# Nanobody mutations against UPF0102 protein GCM10011594_07620

The target was UPF0102 protein GCM10011594_07620, from Actinomycetota.

Target sequence: MTATTDELGRRGEDLAVGFLERQGLVVISRNWRCREGEIDVVATDGIDQVVFCEVKTRSGTGFGTPAESVTPDKRRRLRRLAQLYLSQHVDRWVRVRFDVVAVLCRPGVPPTVEHVRAAF

Starting nanobody, numbered sequentially along the chain: EVQLVESGGGLVQAGGSLRLSCAASGSISNVYAQRWYRQAPGKQRELVASITVDGNTNYVDSVKGRFTISRDNAENTLYLQMNSLKPEDTAVYYCWDLKRSSRIRFYWGQGTQVTVSS

The two are predicted to dock like this:
């Protein structure tokens, strides 16, 4: 099985979305773009929380925690993007959470998912 | 604006069954996801079951195999079939709709009481 970078990323995001939904979240947006950047996944508990999730897909042997793989600059950008998303799409006050979901897709091995709640 | 009205709650003996209905009226276009939540006395409201516009369903572990969520699109009605009821299922059950347009909107019903006696 050979996969391009785009195919690997798409597979990883699909796995992450499935995982988040099994945790009881509703995925309300994927790959939301504006001029300032992109949010991989936006989800809600349906009550009062919106979760902004960065999805990291890997096929190699890189190490480090999923939270460490999101740089301080990326974290700042994601916080700014979250504010824009909320202003444009959500009419009520909500609690905000930033998660990281790491998906490891190694050849010949079932994929694994690691979820870091409130990673930053 | 959407109005959601639950019905079908009541008192039932453990092991029994109930079917909850949630009738939707008003602006019913753009339904993205529908859910049942429940809230027992002194506890936080919790997810019970969900169904998406594509028909994919999810359940919390404590109700898997006993509860079935379904939808009648022609009647704009959401159902929860509850079998093998346990006293732990006692709660107020709430219908929930997510509408997607330019903005995300959540709508709640008023709730229907389910009481399961031992």
């Amino acid at each position: 099985m050979t996969a391009t970078t785009d195919e690997l990323g798409r597979r990883g995001e699909d796995l992450a979305v499935g995982f988040l939904e099994r945790q009881g979240l509703v995925v309300i947006s994927r790959n939301w773009r504006c001029r300032e950047g992109e949010i991989d996944v936006v989800a809600t508990d349906g009550i009062d929380q919106v979760v902004f999730c960065e999805v990291k897909t890997r096929s190699g042997t890189g190490f480090g925690t999923p939270a460490e793989s999101v740089t301080p600059d990326k974290r700042r950008r994601l916080r700014r993007l979250a504010q824009l998303y909320l202003s444009q799409h959500v009419d009520r006050w909500v609690r905000v959470r930033f998660d990281v979901v790491a998906v490891l897709c190694r050849p010949g091995v079932p994929p694994t998912v690691e979820h870091v709640r409130a990673a930053f | 604006e959407v109005q959601l009205v639950e019905s079908g709650g009541g008192l039932v003996q453990a092991g029994g069954s109930l079917r909850l209905s949630c009738a939707a009226s008003g602006s019913i276009s753009n339904v993205y996801a529908q859910r049942w939540y429940r809230q027992a006395p002194g506890k936080q409201r919790e997810l019970v079951a969900s169904i998406t516009v594509d028909g994919n369903t999810n359940y919390v572990d404590s109700v898997k195999g006993r509860f079935t969520i379904s939808r009648d699109n022609a009647e704009n009605t959401l159902y929860l079939q509850m079998n093998s009821l346990k006293p732990e299922d006692t709660a107020v059950y709430y219908c929930w709709d997510l509408k997607r347009s330019s903005r995300i909107r959540f709508y709640w019903g008023q709730g229907t009481q389910v009481t399961v006696s031992s």

Every structure and outcome here was computed, and no binding was measured.

## Arginine 35 to isoleucine, arginine 100 to tryptophan

In the starting nanobody, the first parent, Arg35 in CDR1 hydrogen-bonded to the backbone of target Gly24 and Leu25 and lay against Val26. Arg100 in CDR3 bonded to the backbone of target Ile28.

The mutant ranked far worse and could not be placed reliably on the target. Isoleucine has no side-chain hydrogen-bond donor and tryptophan is bulky and rigid, so either could have been responsible.

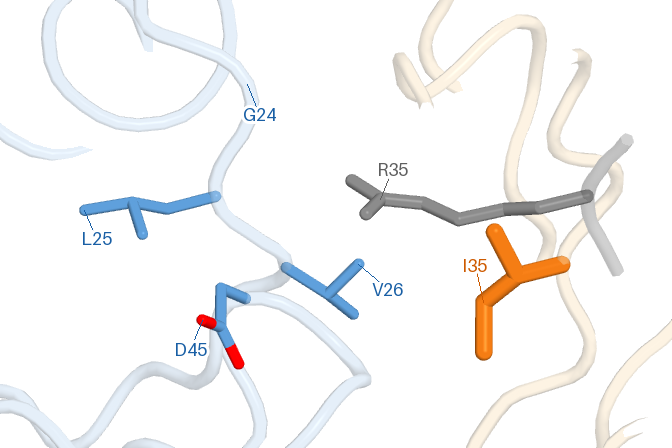
Arginine 35 to isoleucine near target Gly24, Leu25, Val26 and Asp45, with the old side chain gray, the new one orange and the target blue. Dashes in these pictures mark polar contacts in a single prediction; the description keeps to bonds found in a majority of the models.

## Asparagine 58 to threonine, arginine 100 to tyrosine

The binder's Asn58, in CDR2, only grazed target Glu21 and Arg22, while Arg100 bonded to the Ile28 backbone.

This pair also ranked far worse, with no dependable binding geometry. An aromatic ring may fit poorly at position 100, though the threonine was not tested separately.

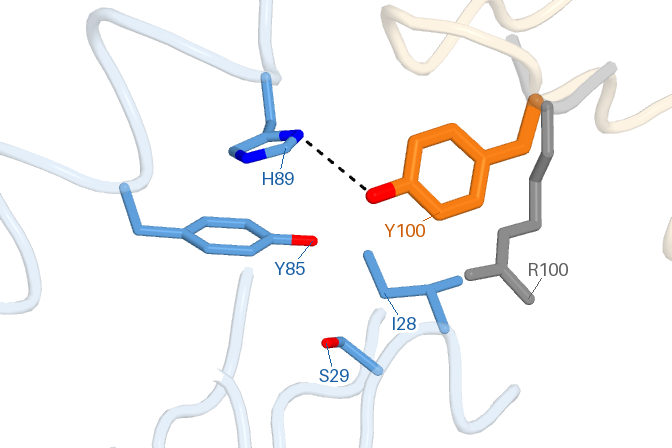
Arginine 100 to tyrosine near target Ile28, Ser29, Tyr85 and His89.

## Leucine 98 to valine, arginine 105 to tyrosine

In CDR3, Leu98 brushed target Ile28, and Arg105 formed a salt bridge with target Asp91.

The result ranked far worse, and its placement was uncertain. Tyrosine cannot form a salt bridge, and the shorter, branched valine might have disturbed the loop.

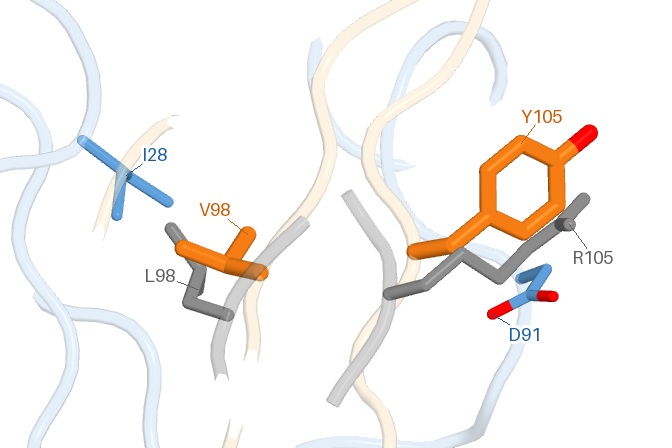
Leucine 98 to valine and arginine 105 to tyrosine, with target Ile28 and Asp91.

## Tryptophan 96 to asparagine, arginine 100 to valine

The binder's Trp96 rested against target Gly46 and hydrogen-bonded to its backbone. Arg100 bonded to target Ile28.

The mutant ranked worse. Asn96 kept the hydrogen bond without the packing, and Val100 made no lasting contact. Elsewhere, binder Arg45 and Leu98 gained packing, but Arg35 and Ser102 lost bonds to target Leu25 and His89. The smaller side chains probably left the interface less well supported.

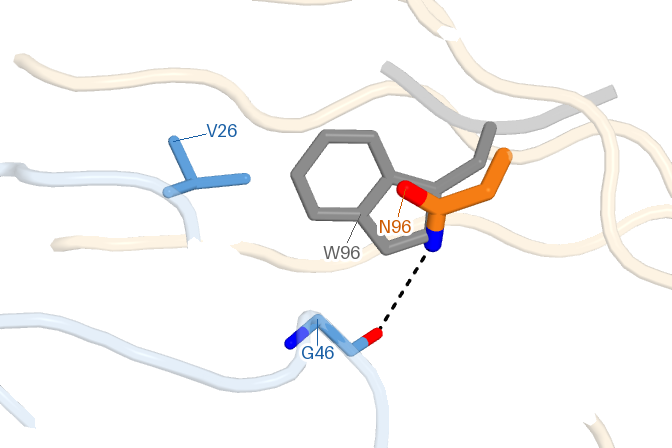
Tryptophan 96 to asparagine beside target Val26 and Gly46.

## Tyrosine 32 to glutamine, arginine 35 to aspartate

Both CDR1 residues leaned on target Val26. Tyr32 also bonded to the backbone of Val27, and Arg35 to that of Gly24 and Leu25.

Replacing them ranked far worse and left no trustworthy complex. Backbone carbonyl oxygens need hydrogen-bond donors, so a short, negative aspartate was a plausible problem, as was losing the ring at 32.

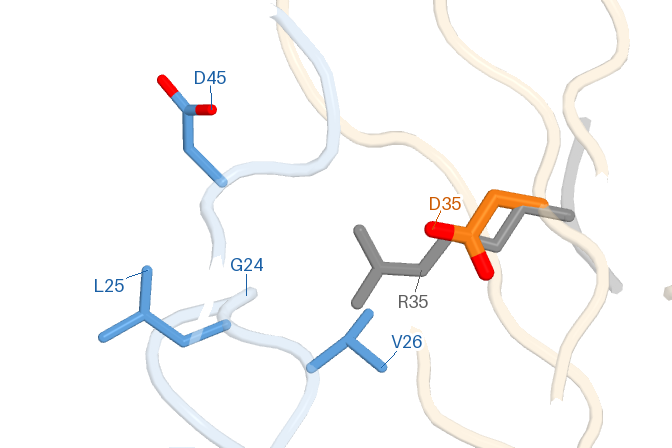
Arginine 35 to aspartate near target Gly24, Leu25, Val26 and Asp45.

## Isoleucine 104 to glutamine, phenylalanine 106 to glutamate

The binder's Ile104 sat against target Ile28 and made a backbone-to-backbone hydrogen bond with His89. Phe106 covered target Thr44, Gly46 and Arg92.

This mutant ranked far worse, without a credible docked arrangement. Burying polar or charged groups means stripping away their water, a cost that probably went unpaid here.

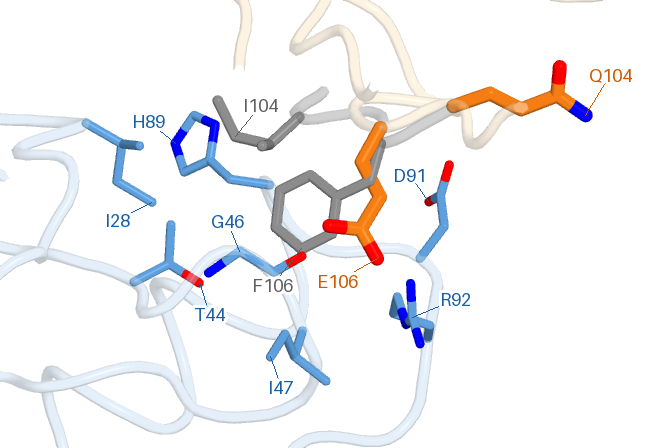
Isoleucine 104 to glutamine and phenylalanine 106 to glutamate, overlaid on the parent's pose near target Ile28, Gly46, His89 and Arg92.

## Serine 102 to glycine, arginine 103 to asparagine

The backbone of binder Ser102 bonded to target His89. Arg103 bonded to the backbone of target Ser87 and Gln88, lay along Gln88, His89 and Asp91, and formed a salt bridge with Asp91.

The pair ranked far worse, and the nanobody's position was unresolved. Asparagine lacks arginine's reach and charge, and glycine may have loosened the loop.

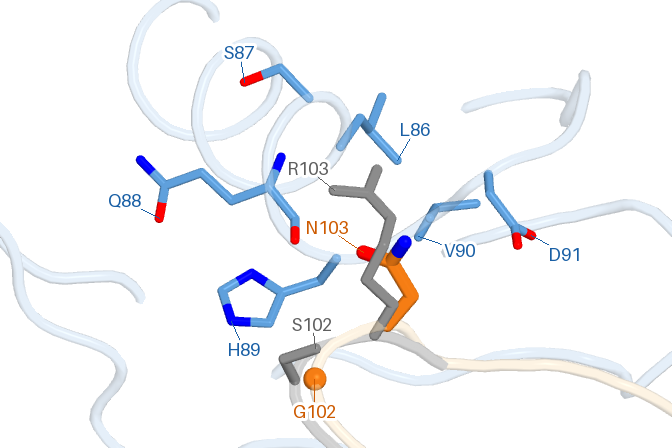
Serine 102 to glycine and arginine 103 to asparagine beside target Leu86 through Asp91.

## Tyrosine 32 to phenylalanine, arginine 105 to tyrosine

The binder's Tyr32 touched target Val26 and bonded to Val27, while Arg105 paired with target Asp91.

The ranking was essentially unchanged, and the parent stayed. Phe32 still met Val26 but lost the hydrogen bond, and Tyr105 only skimmed Asp91. Neither polar contact appeared essential. That cast suspicion on valine 98 in the earlier mutant carrying Tyr105.

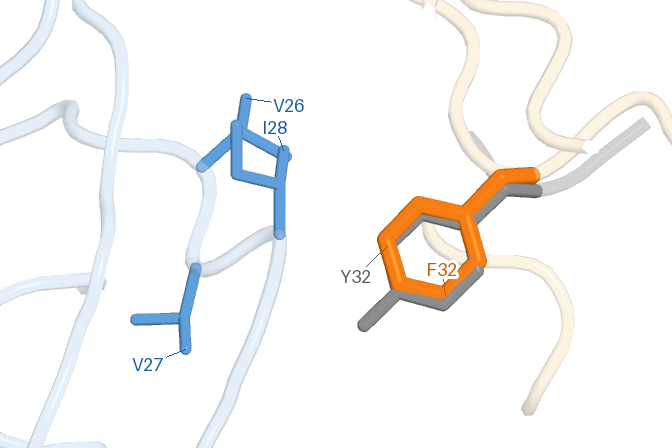
Tyrosine 32 to phenylalanine beside target Val26, Val27 and Ile28.

## Tryptophan 96 to tyrosine, arginine 103 to asparagine

The binder's Trp96 touched and bonded to target Gly46, and Arg103 engaged target Ser87, Gln88, His89 and Asp91.

The mutant ranked far worse. Tyr96 preserved both kinds of contact with Gly46, whereas Asn103 merely rested against His89 and Asp91, without hydrogen bonds or a salt bridge. Binder Arg35, Arg100 and Phe106 also lost contacts, though Tyr32 and Leu98 gained some. Shortening residue 103 seemed the likelier cause.

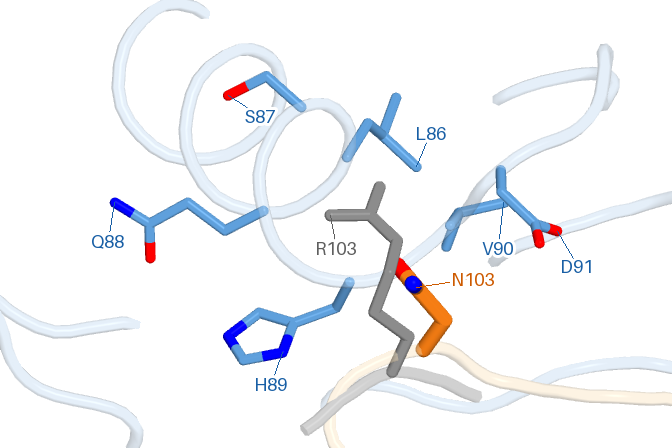
Arginine 103 to asparagine beside target Leu86 through Asp91.

## Arginine 100 to tryptophan, serine 102 to asparagine

In the parent's CDR3, Arg100 bonded to target Ile28 and Ser102 to target His89.

This combination ranked worse. Asn102 retained the bond, which came from its backbone, but Trp100 made only glancing contact with Ile28, Ser29 and His89. Packing against target Gly46 passed from binder Phe106 to Tyr37. The large ring apparently offered little in return for the lost hydrogen bond.

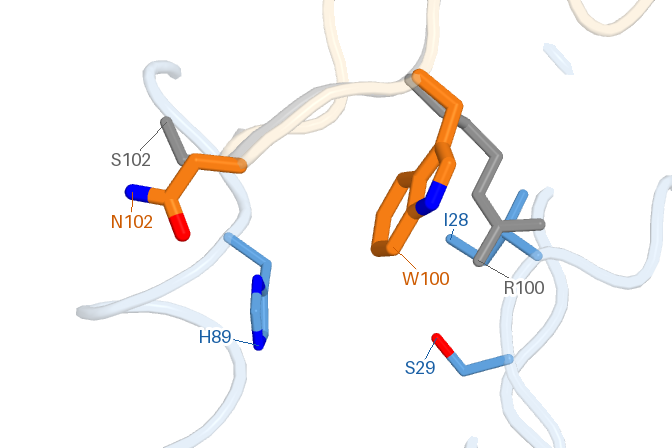
Arginine 100 to tryptophan and serine 102 to asparagine near target Ile28, Ser29 and His89.

## Arginine 35 to tyrosine, phenylalanine 106 to histidine

The binder's Arg35 reached target Gly24, Leu25 and Val26, and Phe106 lay over Thr44, Gly46 and Arg92.

The mutant ranked far worse, and no reliable complex emerged. Tyrosine probably could not reproduce arginine's hydrogen bonds, and histidine made a hydrophobic position more polar.

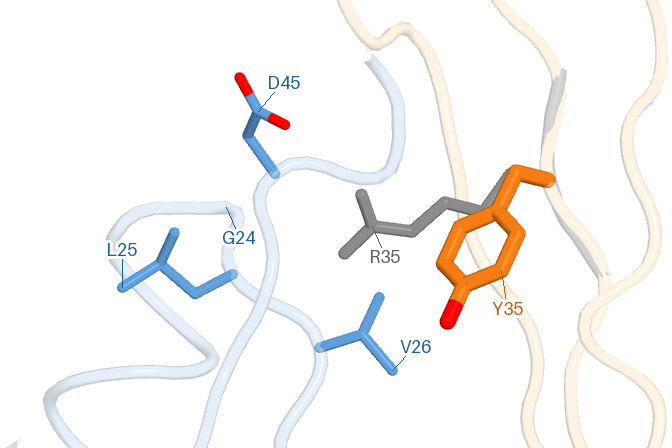
Arginine 35 to tyrosine, overlaid on the parent's pose near target Gly24, Leu25, Val26 and Asp45.

## Arginine 35 to lysine, serine 102 to arginine

The binder's Arg35 bonded to the backbone of target Gly24 and Leu25, and Ser102 to target His89.

Again the result ranked far worse, with its docking in doubt. Lysine kept the charge, so arginine's flat, multi-donor guanidinium group may have been what mattered. The bulk added at 102 could also have been responsible.

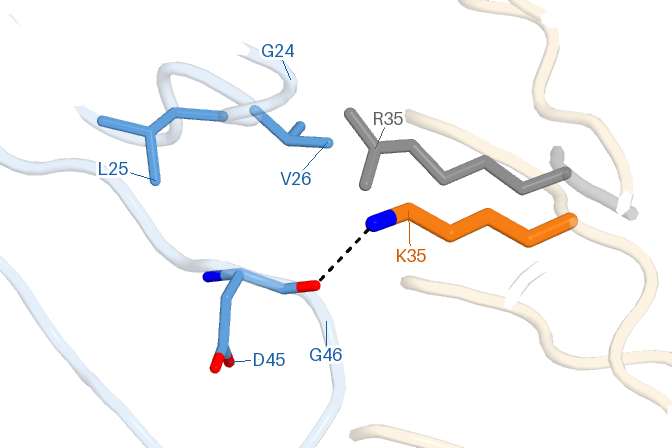
Arginine 35 to lysine near target Gly24 through Val26, Asp45 and Gly46.

## Asparagine 56 to arginine, arginine 103 to lysine

Asn56 in CDR2 had no consistent contact with the target. Arg103 engaged target Ser87, Gln88, His89 and Asp91.

This mutant ranked better and became the parent. Arg56 formed a new salt bridge with target Glu21. Lys103 gave up Asp91 but kept the bonds to Ser87 and Gln88 and the packing with Gln88 and His89. The new charge pair plausibly helped, while lysine preserved the reach that asparagine had lacked at 103.

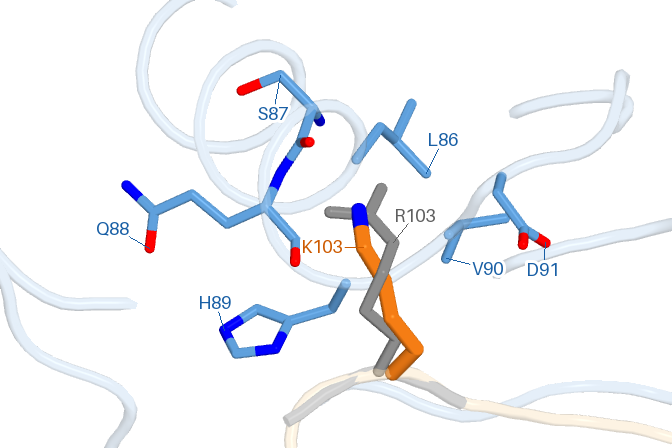
Arginine 103 to lysine beside target Leu86 through Asp91.

## Isoleucine 104 to valine, phenylalanine 106 to isoleucine

In the new parent, Ile104 touched target Ile28 and bonded to His89, and Phe106 touched target Thr44 and Gly46.

The pair ranked worse and was dropped. Val104 kept the backbone bond but lost Ile28, while Ile106 met Gly46 and Ile47. Binder Tyr32, Ala33 and Leu98 gained packing, but Arg35 lost its hold on target Leu25 and Val26, and Tyr37 its bond to Asp45. The smaller side chains may have let the interface shift.

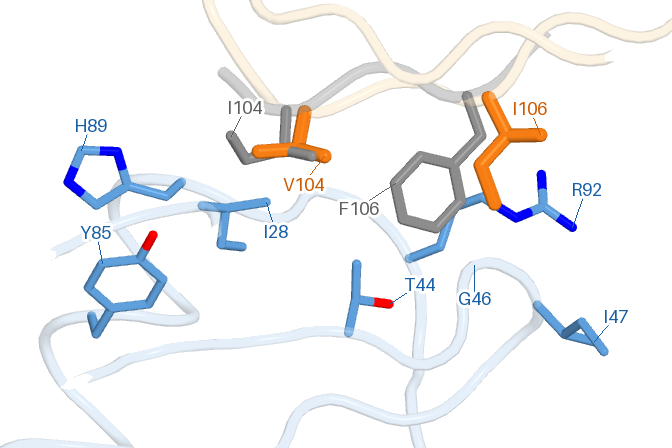
Isoleucine 104 to valine and phenylalanine 106 to isoleucine near target Ile28, Thr44, Gly46, Ile47 and His89.

## Tyrosine 32 to histidine, arginine 100 to leucine

The binder's Tyr32 touched target Val26 and bonded to Val27. In this parent, Arg100 bonded to both target Ile28 and Ser29.

The mutant ranked better, and both mutations were carried forward. His32 kept the Val27 bond without the Val26 packing, Leu100 settled against Ile28, and binder Phe106 gained contact with Ile47. Leucine may have suited hydrophobic Ile28 better than the shorter valine or the bulkier rings, although its effect was not separated from histidine's.

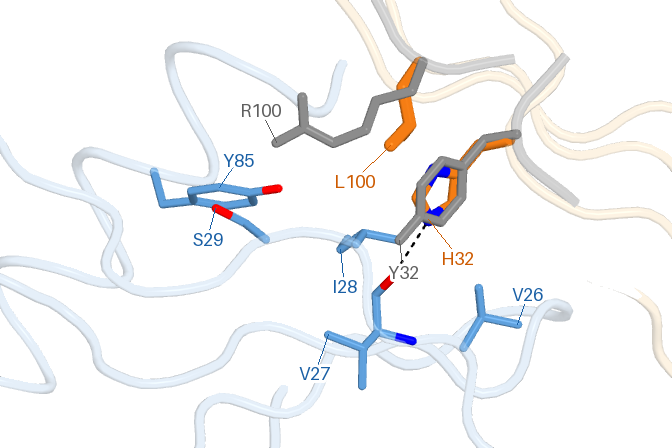
Tyrosine 32 to histidine and arginine 100 to leucine near target Val26 through Ser29 and Tyr85.

## Arginine 35 to glutamine, tryptophan 96 to phenylalanine

Both binder residues now touched target Val26. Arg35 bonded to the backbone of Gly24 and Leu25, and Trp96 touched and bonded to Gly46.

This pair ranked far worse. Gln35 still touched Val26 and Phe96 still touched Gly46, but their hydrogen bonds were gone, and packing around binder Phe106 rearranged. Glutamine was probably too short, and phenylalanine has no side-chain donor.

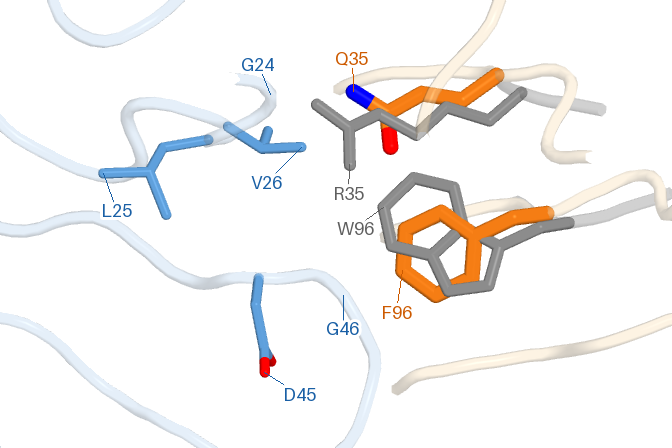
Arginine 35 to glutamine and tryptophan 96 to phenylalanine near target Gly24 through Val26, Asp45 and Gly46.

## Arginine 56 to tyrosine, lysine 103 to histidine

The binder's Arg56 paired with target Glu21. Lys103 bonded to the Gln88 backbone and lay along Gln88 and His89.

The mutant ranked far worse. Tyr56 made no persistent contact, His103 touched His89 and Asp91 without the Gln88 bond, and binder Ile104 lost its packing with His89. Both positions seemed to prefer long, positive side chains.

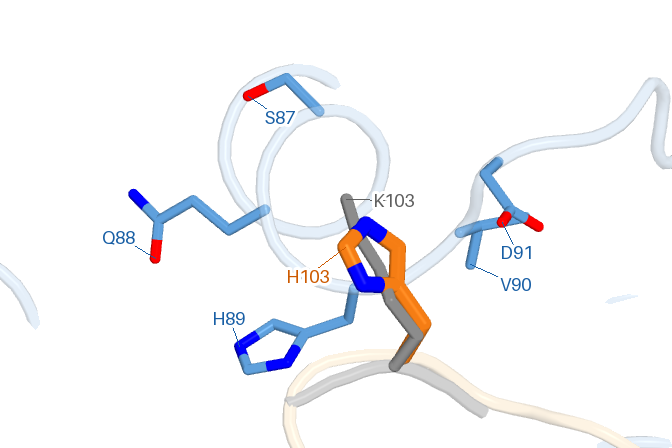
Lysine 103 to histidine beside target Ser87 through Asp91.

## Arginine 56 to asparagine, asparagine 58 to serine

In CDR2, Arg56 held its salt bridge with target Glu21, and Asn58 now rested against Glu21 and Arg22.

The result ranked worse. Neither new residue kept a steady contact, and binder Phe106 lost target Ile47. With Lys103 still present, this supported a contribution from Arg56, though shortening residue 58 may also have hurt.

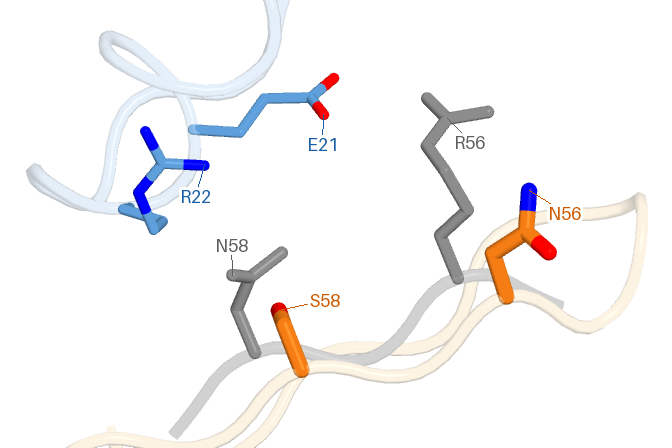
Arginine 56 to asparagine and asparagine 58 to serine near target Glu21 and Arg22.

## Isoleucine 104 to valine, phenylalanine 106 to isoleucine, in the His32 and Leu100 parent

Here Ile104 touched target Ile28, Tyr85 and His89 and bonded to the His89 backbone. Phe106 covered target Thr44, Gly46 and Ile47.

This time the pair ranked better and was kept. Val104 retained Ile28 and the backbone bond, Ile106 touched only Gly46, and binder Leu98 gained packing with Ile28. The contacts did not fully explain the gain. Perhaps Leu100 helped Leu98 and Val104 gather around Ile28, since the same pair had ranked worse with Tyr32 and Arg100.

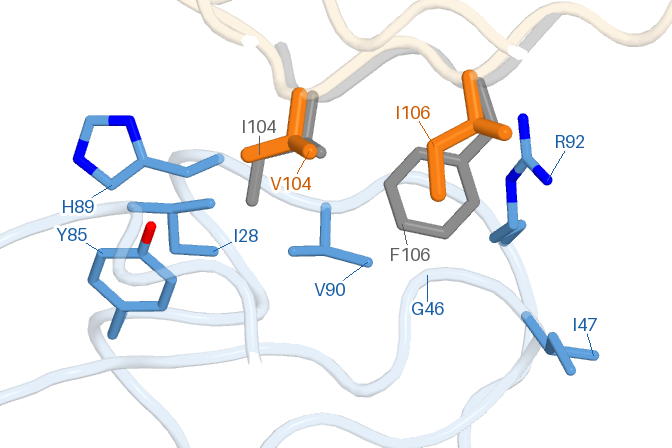
Isoleucine 104 to valine and phenylalanine 106 to isoleucine near target Ile28, Gly46, Ile47, Tyr85 and His89.

## The final design and what the target wants

That last mutant was the best overall. Carrying His32, Arg56, Leu100, Lys103, Val104 and Ile106, it ranked far better than the starting nanobody and had a confidently predicted interface.

Final sequence: EVQLVESGGGLVQAGGSLRLSCAASGSISNVHAQRWYRQAPGKQRELVASITVDGRTNYVDSVKGRFTISRDNAENTLYLQMNSLKPEDTAVYYCWDLKLSSKVRIYWGQGTQVTVSS

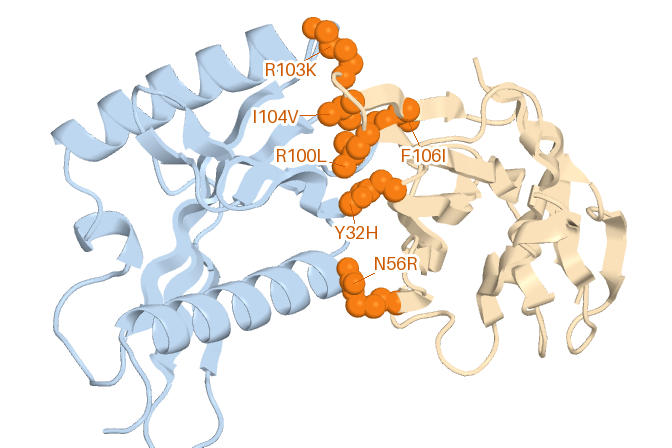
The final complex, with the target pale blue, the binder pale orange and side chains that differ from the start as orange spheres.

The predictions favored hydrogen bonds to the target's exposed backbone: binder Arg35 to Gly24 and Leu25, His32 to Val27, Tyr37 to Asp45, Trp96 to Gly46, and Lys103 to Gln88. The backbone at binder positions 102 and 104 held target His89. Positive side chains suited the acidic residues, with Arg56 meeting Glu21 and the more dispensable Arg105 meeting Asp91.

They also favored medium-sized aliphatic residues at binder positions 98, 100 and 104 around target Ile28, and a hydrophobic residue at 106 over Gly46, with the best sizes depending on the rest of the design. Framework Leu47 and Trp108 covered target Gly24 and Ile47.

Mutants ranked worse when they replaced Arg35, lost the long, positive side chain at 103, put an aromatic ring at 100, or made 104 or 106 polar. Because every mutation came with a partner, these were recurring predicted patterns and did not establish the effect of any one residue.